# Nanobody substitutions at a loop site on a bacterial GNAT domain

An asparagine in a surface loop lies at the center of this site, flanked by a second loop, several strands and a helix. The target is a bacterial Gcn5-related N-acetyltransferase (GNAT) domain, and the binder is a 125-residue nanobody. All structures and binding outcomes here are computed predictions, with no experimental measurements behind them.

Target sequence: MRLETERLLLRCWTENDAEDLFKYASDPAVGPIAGWAVHTSVENSRQIIRGVLSAPETYAVVLKRTRRPVGSIGLMIGAASNIGIPDTEGEIGFWIGVPYWGQGLIPEAVREVIRHGFEDLGLDRIWCGYFDGNTQSRRVQEKCGFTYQRTVEDVPCAIPGLLRTEHITCMSKQEWSSGR

Starting nanobody: QVQLVESGGGLVQAGGSLRLSCAASGFTLTLLVSAWFRRAPGKEREFVAAIKEKYGRTYYADSVKGRFTISRDHAKNTVSLQMNSLRPEDTAVYYCAAIFDSSILPDNENLYLYWGQGTRVTVSA

Modelled complex:
């Protein structure tokens, strides 16, 4: 499956992407705030592609200009989600490499995945979340139409012994359709 | 390097209980998804139970729902499987599996990166 935006191609990860993945996923500013451990080598990144990023509805965020992946975006449907949601709902997660922050690329990708989830997959609701203090992710979610639902305290993350507060947001298909 | 070691297996009569434990070592990161799989003699390995640490969501195979309970001890970095009302068909080698990524489908064995060597459970009639 491929999705396309003005500047991005959203495509399946392949093992040939491992070097590019490692380039960004080895930065501790990226993974831990999105709930996954810092990658430790190109081979570690390749294993993650094989075992994790091969999941359904998981996409490499590829810049059309360079044809290189710079981030990831995925839709965890039903049982794949961290929260208790039915198979008619999804949870979106995303990250992008530090050099590409602040360029509107993630909102562009998120809007296309939202459209895909509601229009192509027939989902009723899409969920998202951000750790307390992550103003950039909050702004992305608000810009894309997500509304605050609840806060969860003492959420484990990839750093042992560290617990964080996370704010959960969502958007219904009705809300998405009305705001178009 | 991550190592997983199962314990608590043994011989038990039908209707009895056992508690399996899986200890993780050799790392500084928290395991985010932990699971138990089992392989009965002559059969393929099958999903038993999983727990996603982030919000504590649990998953069970239909054959064990209501009888088995998965739990996690953060302080000891262990995951346990309490198995009650055991039946002869629960006889299997039980494997602990884990990964540091919470975005996976928990019943898909191909998504787990770390595996223990297994502990044998035998349930006699």
């Amino acid at each position: 499956m491929r999705l396309e935006t003005e500047r991005l191609l959203l495509r399946c990860w392949t093992e040939n992407d491992a070097e590019d993945l490692f380039k960004y996923a080895s930065d501790p500013a990226v993974g831990p705030i999105a709930g996954w451990a810092v990658h430790t080598s190109v081979e570690n990144s390749r294993q993650i592609i094989r075992g994790v990023l091969s999941a359904p509805e998981t996409y490499a965020v590829v810049l059309k200009r360079t044809r290189r992946p710079v981030g990831s975006i995925g839709l965890m449907i039903g049982a794949a989600s961290n929260i208790g949601i039915p198979d008619t709902e999804g949870e979106i997660g995303f990250w992008i490499g530090v050099p590409y922050w602040g360029q509107g690329l993630i909102p562009e990708a998120v809007r296309e995945v939202i459209r895909h989830g509601f229009e192509d997959l027939g989902l009723d609701r899409i969920w998202c979340g951000y750790f307390d203090g992550n103003t950039q992710s909050r702004r992305v979610q608000e810009k894309c139409g997500f509304t605050y639902q609840r806060t969860v305290e003492d959420v484990p993350c990839a750093i042992p012994g560290l617990l964080r507060t996370e704010h959960i947001t969502c958007m219904s298909k009705q809300e998405w359709s009305s705001g178009r | 390097q991550v190592q997983l070691v199962e314990s608590g297996g043994g011989l038990v009569q039908a209707g009895g209980s056992l508690r399996l434990s899986c200890a993780a070592s050799g790392f500084t990161l928290t395991l985010l998804v932990s699971a138990w799989f089992r392989r009965a003699p002559g059969k393929e390995r099958e999903f038993v139970a999983a727990i996603k640490e982030k919000y504590g969501r649990t998953y069970y195979a239909d054959s064990v729902k209501g009888r088995f309970t998965i739990s996690r001890d953060h302080a000891k970095n262990t995951v346990s499987l309490q198995m009650n009302s055991l039946r002869p068909e629960d006889t299997a080698v039980y494997y602990c599996a884990a990964i540091f990524d919470s975005s996976i489908l928990p019943d898909n064995e191909n998504l787990y990166l770390y595996w223990g060597q297994g502990t044998r459970v035998t349930v006699s009639a």

Numbering is sequential along each chain and follows no antibody scheme. In the starting model, the nanobody's CDR2 loop lies against target Gly78 to Gly84, including the central Asn82, and reaches Glu166. CDR3 meets target Val52, Met76 and the Asn82 loop, while CDR1 touches target Ala37. Each mutant is built on and compared with the template, meaning the best design so far. All substitutions are in the nanobody.

## 1. Y59R

The Y59R mutant is predicted to bind the target worse. Tyr59 in CDR2 rests on target Ala79 and hydrogen-bonds to the backbone of Ala79 and Ser81. With arginine, the complex cannot be modelled reliably, perhaps because a flexible, charged chain replaces the ring poorly. The starting design remains the template.

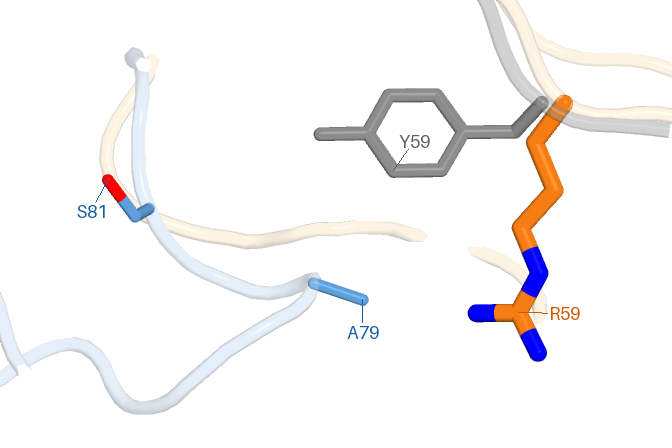
Y59R beside target Ala79 and Ser81, with the old side chain gray, the new one orange and target residues blue. Each close-up shows one of several predicted models, with close polar atoms joined by dashes; the discussion ignores those that don't recur across predictions.

## 2. S102G/S103T/L105F

S102G/S103T/L105F is of interest because it impairs predicted binding. In the template's CDR3, Ser102 hydrogen-bonds to target Asn82, Ser103 contacts Met76, and Leu105 covers Ala79 and Ala80. The mutant has no dependable placement, and the loss cannot be assigned to one substitution. The set is dropped.

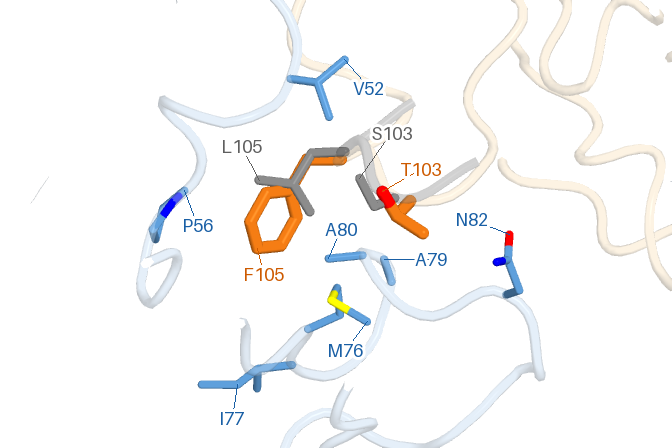
S103T and L105F near target Met76, Ala79, Ala80 and Asn82.

## 3. R57N

For the R57N mutant, the predicted affinity improves. Arg57 in CDR2 hydrogen-bonds to the backbone of target Gly78, Ser81 and Ile83, whereas Asn57 bonds to the backbone of Asn82. Binder Tyr59 loses its bond to Ala79, but CDR1 engages the target's second loop: Thr30 forms a backbone-to-backbone hydrogen bond with Ala158, and Leu32 meets Cys157 and Ala158. The shorter side chain may let the nanobody settle across both loops. R57N enters the template.

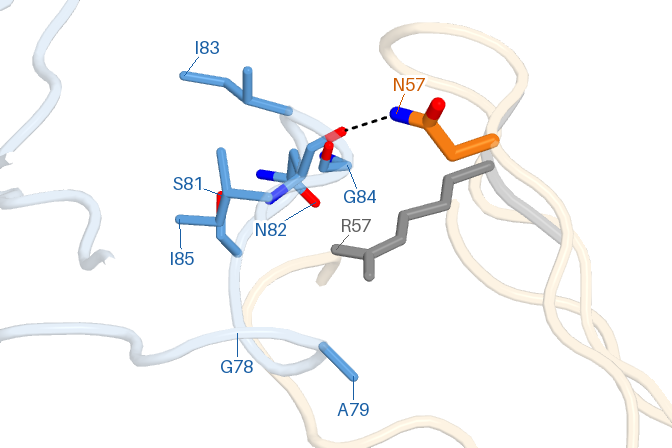
R57N against the target loop from Gly78 to Ile85.

## 4. S102G

The S102G mutant is expected to bind better. Ser102 in CDR3 gives up its hydrogen bond to target Asn82, and glycine only grazes Ala80 and Asn82. The contacts do not explain the gain, although glycine may relieve crowding or permit a more suitable backbone turn. S102G is carried forward.

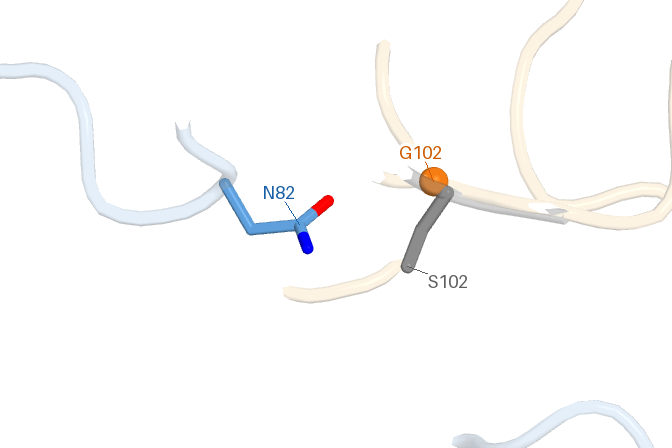
S102G beside target Asn82.

## 5. G102Y

G102Y merits attention because it weakens modelled binding. Tyrosine lies against target Asn82, which glycine hardly reaches, but binder Thr30 loses a hydrogen bond to the backbone of target Ala158. Bulk in this part of CDR3 may disturb the seating of CDR1. The template keeps Gly102.

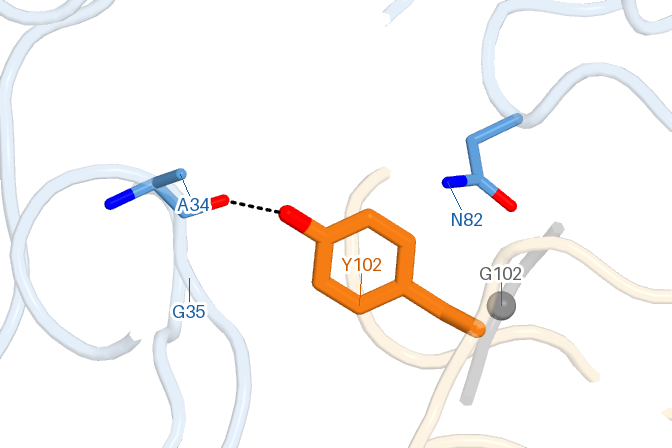
G102Y with target Ala34, Gly35 and Asn82.

## 6. D101Y

For the D101Y mutant, the computed affinity rises. Both side chains at this CDR3 position contact Val52 on the target helix, but an aromatic ring probably suits that nonpolar surface better than a carboxylate, which is costly to remove from water. Binder Tyr55 also gains contact with target Ile168, and binder Leu111 with target Gly51. D101Y joins the template.

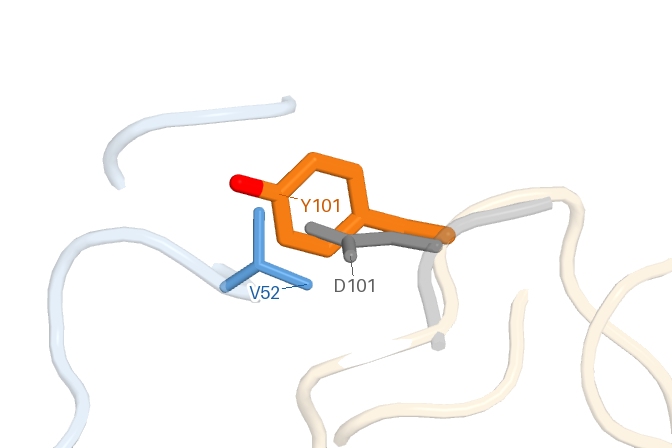
D101Y against target Val52.

## 7. L29Y/G102S/S103F

The L29Y/G102S/S103F mutant is predicted to bind less well. In CDR1, Leu29 contacts target Ala37, whereas Tyr29 merely brushes Ala158 and Pro160. In CDR3, Ser102 regains its hydrogen bond to target Asn82, while Phe103 trades serine's bond to Asn82 for broader packing across Met76, Asn82 and Glu91. Mutant 4 suggests that restoring Ser102 contributes to the loss, but the effects are not separated here. None is kept.

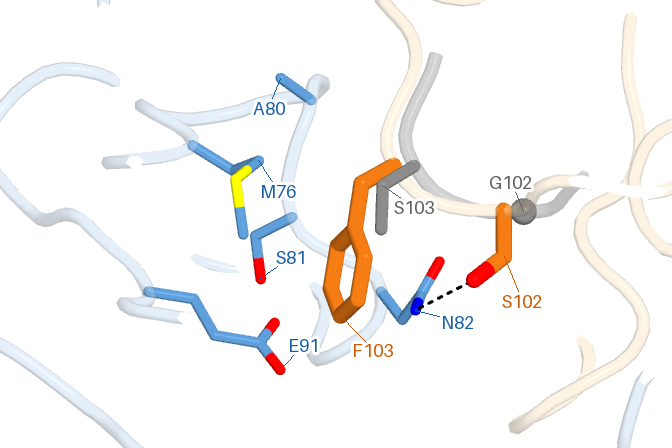
S103F and G102S near target Met76, Asn82 and Glu91.

## 8. G102Y with Tyr101 present

G102Y is worth a second look because it also impairs predicted binding on this template. Where glycine makes little contact, tyrosine now meets target Gly35, Asn82 and Cys157 and hydrogen-bonds to the backbone of Pro156. Binder Leu105 loses target Ala79 and gains Pro56, suggesting that accommodating the ring displaces CDR3. Gly102 stays.

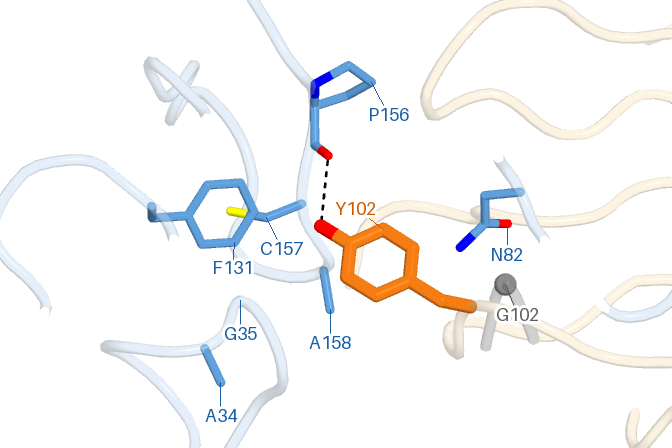
G102Y among target Gly35, Asn82, Pro156 and Cys157.

## 9. N57R

For the N57R mutant, the predicted affinity declines. Asn57 hydrogen-bonds to the backbone of target Asn82 and Ile83, while the restored arginine only rests against Gly84. Binder Leu111 also loses target Gly51. Together with mutant 3, this suggests that a compact side chain fits better beside this loop. Asn57 is retained.

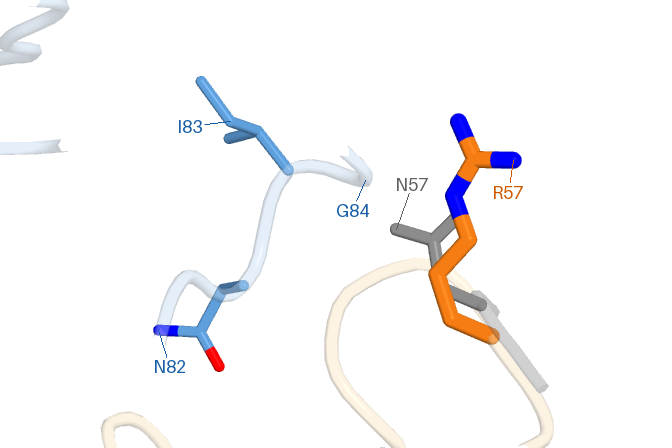
N57R beside target Asn82, Ile83 and Gly84.

## 10. K54R/N57R/L105V

The K54R/N57R/L105V mutant is expected to bind far worse. Arg54 in CDR2 preserves lysine's salt bridge to target Glu166 and adds contact with Phe131. Arg57 again forfeits asparagine's backbone bonds, and the shorter Val105 keeps target Ala80 but loses Ala79. Binder Tyr55 also loses target Val155 and Ile168. The decline exceeds that of N57R alone, implying an added cost from one or both of the other substitutions. The template is unchanged.

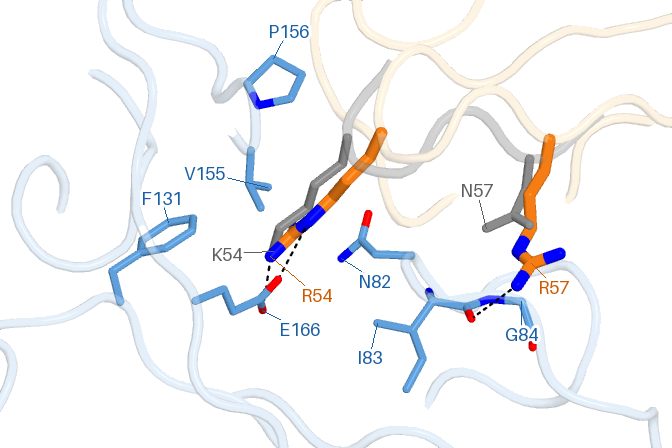
K54R and N57R with target Asn82, Gly84, Phe131 and Glu166.

## 11. K54R/Y55H/F100P

K54R/Y55H/F100P is of interest because it improves predicted binding. Arg54 keeps the salt bridge to target Glu166 and the contacts with Asn82 and Val155, and again reaches Phe131. His55 retains tyrosine's hydrogen bond to Glu166 but covers a smaller patch, target Ile83 and Val152. In CDR3, Phe100 lies on target Ile48, whereas Pro100 only skims Ala158.

Elsewhere, binder Asn57 gains contact with target Gly84 and loses its bond to the Asn82 backbone, while binder Leu29 and Leu111 lose target Ala37 and Gly51, respectively. Arginine's reach or a stiffening of CDR3 by proline could help, but no substitution is isolated. All three enter the template.

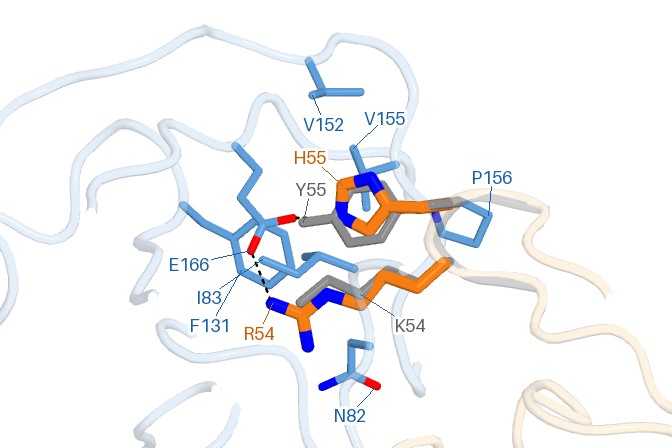
Y55H and K54R near target Ile83, Phe131, Val152 and Glu166.

## 12. L32G/Y101K/S103T

For the L32G/Y101K/S103T mutant, the computed affinity falls sharply. In the template, Leu32 contacts target Cys157 and Ala158, Tyr101 covers Ile48 and Val52, and Ser103 touches Met76 and bonds to Asn82. No reliable complex emerges for the mutant. Removing leucine and placing a charge by the nonpolar helix patch are plausible causes, although threonine may also contribute. The set is dropped.

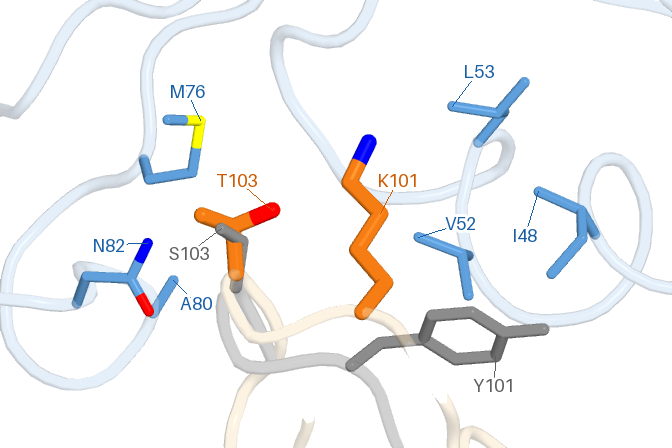
S103T and Y101K near target Ile48, Val52, Met76 and Asn82.

## 13. Y59V

The Y59V mutant is predicted to bind far worse. By now Tyr59 contacts only target Ala79, yet with valine the nanobody cannot be placed with confidence. That modest contact hardly explains so large a loss. Since arginine also fares poorly here, the ring may help support the binding surface. Tyr59 stays.

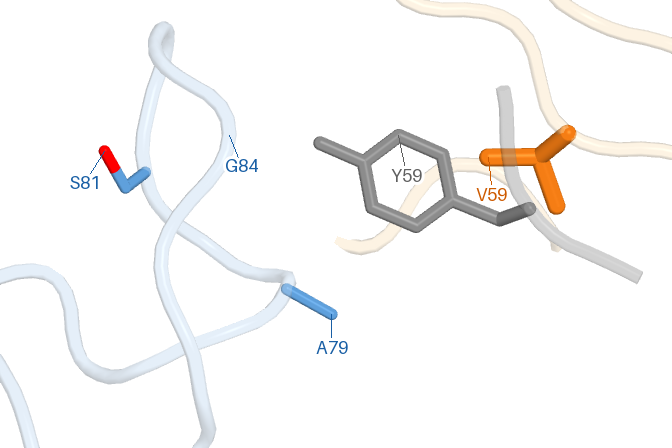
Y59V beside target Ala79, Ser81 and Gly84.

## 14. I104Y

I104Y deserves note because it severely impairs modelled binding. Ile104 in CDR3 makes only glancing contact with target Ala79 and Ala80, and the tyrosine mutant yields no trustworthy binding geometry. The contacts leave the cause open, though the larger ring may clash or reshape CDR3. The template keeps Ile104.

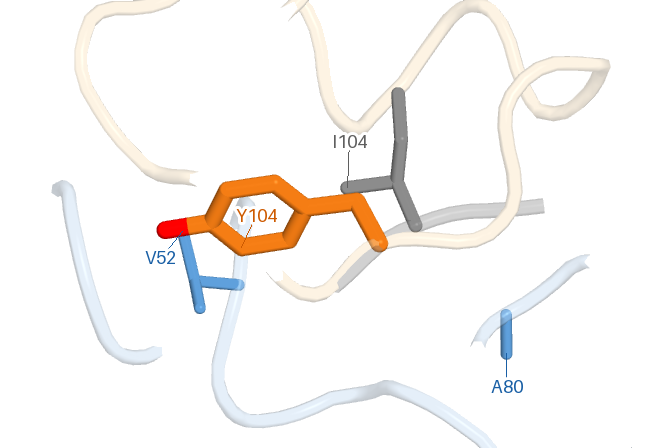
I104Y with target Val52 and Ala80.

## 15. K52R/N57E/G102D

For the K52R/N57E/G102D mutant, the predicted affinity drops steeply. Lys52 in CDR2 hydrogen-bonds to the backbone of target Ala79, Ala80 and Ser81, and binder Asn57 and Gly102 sit by the same loop. The mutant's position on the target is uncertain. All three substitutions add bulk and two add negative charge, which may suit backbone carbonyls poorly, but their individual effects are unknown. None is kept.

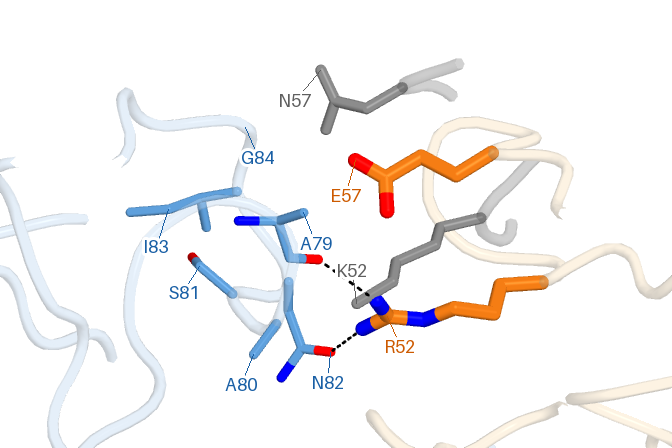
K52R and N57E along target Ala79 to Gly84.

## 16. T30V

The T30V mutant is expected to bind about as well as the template. Valine lacks the hydroxyl through which Thr30 in CDR1 bonds to the backbone of target Cys157 and Ala158. It keeps the backbone-to-backbone bond and packing with Ala158, and adds contact with Pro160, which may offset the loss. Thr30 remains in the template.

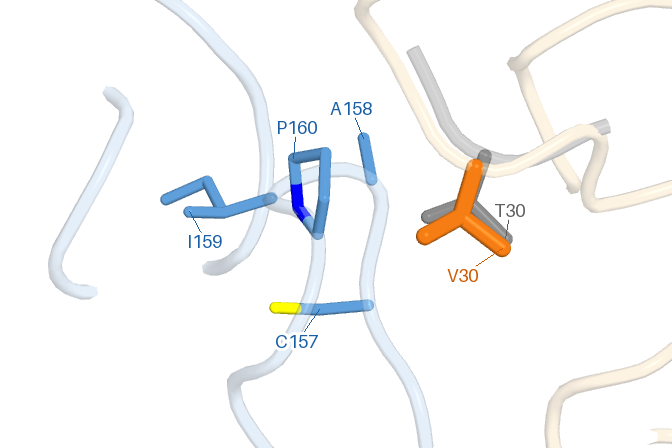
T30V beside target Cys157, Ala158, Ile159 and Pro160.

## 17. T30V/R54N/Y59F

T30V/R54N/Y59F merits attention because it weakens predicted binding. Val30 behaves as before, and Phe59 preserves the contact with target Ala79. Asn54 hydrogen-bonds to target Asn82 but lacks arginine's salt bridge to Glu166 and its packing against Phe131 and Val155. Binder Leu29, Leu32 and His55 gain contacts, while binder Asn57 loses target Gly84 and binder Ser103 loses its bond to Asn82. Because T30V alone changes little, R54N is the likeliest cause, although Y59F is not excluded. The template is unchanged.

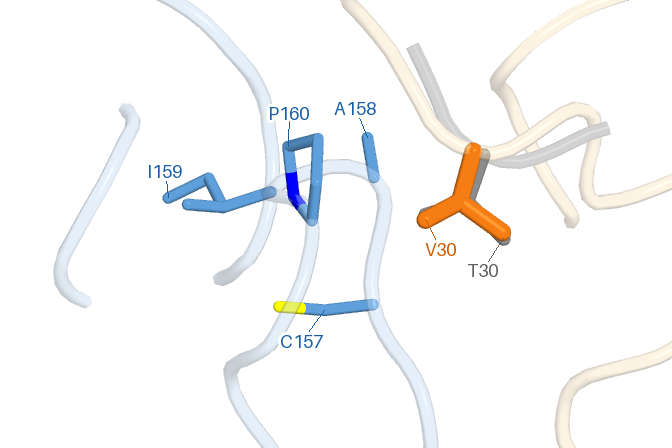
T30V in the triple mutant, with target Cys157 to Pro160.

## The final design and what the target favors

The best design overall is mutant 11, which carries K54R/Y55H/R57N/F100P/D101Y/S102G relative to the start. It is predicted to bind far better than the starting nanobody, and its interface is modelled with confidence.

Final nanobody: QVQLVESGGGLVQAGGSLRLSCAASGFTLTLLVSAWFRRAPGKEREFVAAIKERHGNTYYADSVKGRFTISRDHAKNTVSLQMNSLRPEDTAVYYCAAIPYGSILPDNENLYLYWGQGTRVTVSA

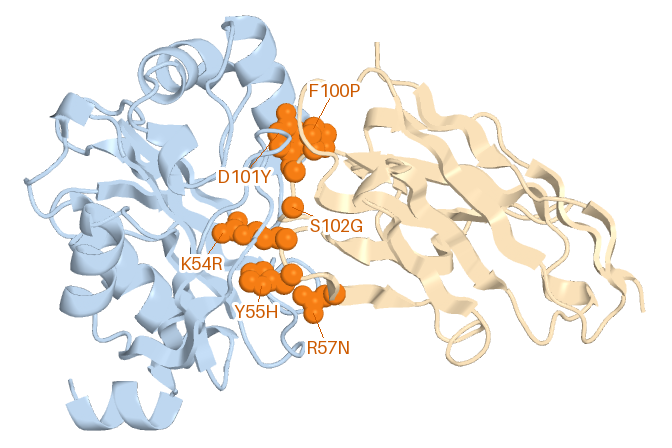
The final complex, with the target pale blue, the binder pale orange and side chains that differ from the start as orange spheres.

The predictions favor a binder that holds the target's Asn82 loop between CDR2 and CDR3. In CDR2, this means Lys52 donating hydrogen bonds to the loop backbone, a compact asparagine at 57, and an aromatic ring at 59 against target Ala79. A long, positively charged side chain at binder position 54 and a hydrogen-bonding ring at 55 complement target Glu166.

In CDR3, the models prefer tyrosine at 101 over target Ile48 and Val52, and glycine at 102. Binder Ser103 and Leu105 line target Met76 and the central loop, though neither is tested alone, and Pro100 is supported only as part of a combination. In CDR1, Leu32 and either threonine or valine at 30 engage the target loop around Ala158.

The predictions argue against arginine at binder position 57, loss of the ring at 59, serine or tyrosine at 102, and tyrosine at 104. Extra contacts alone are a poor guide, since position 102 gives its best predicted binding with almost none.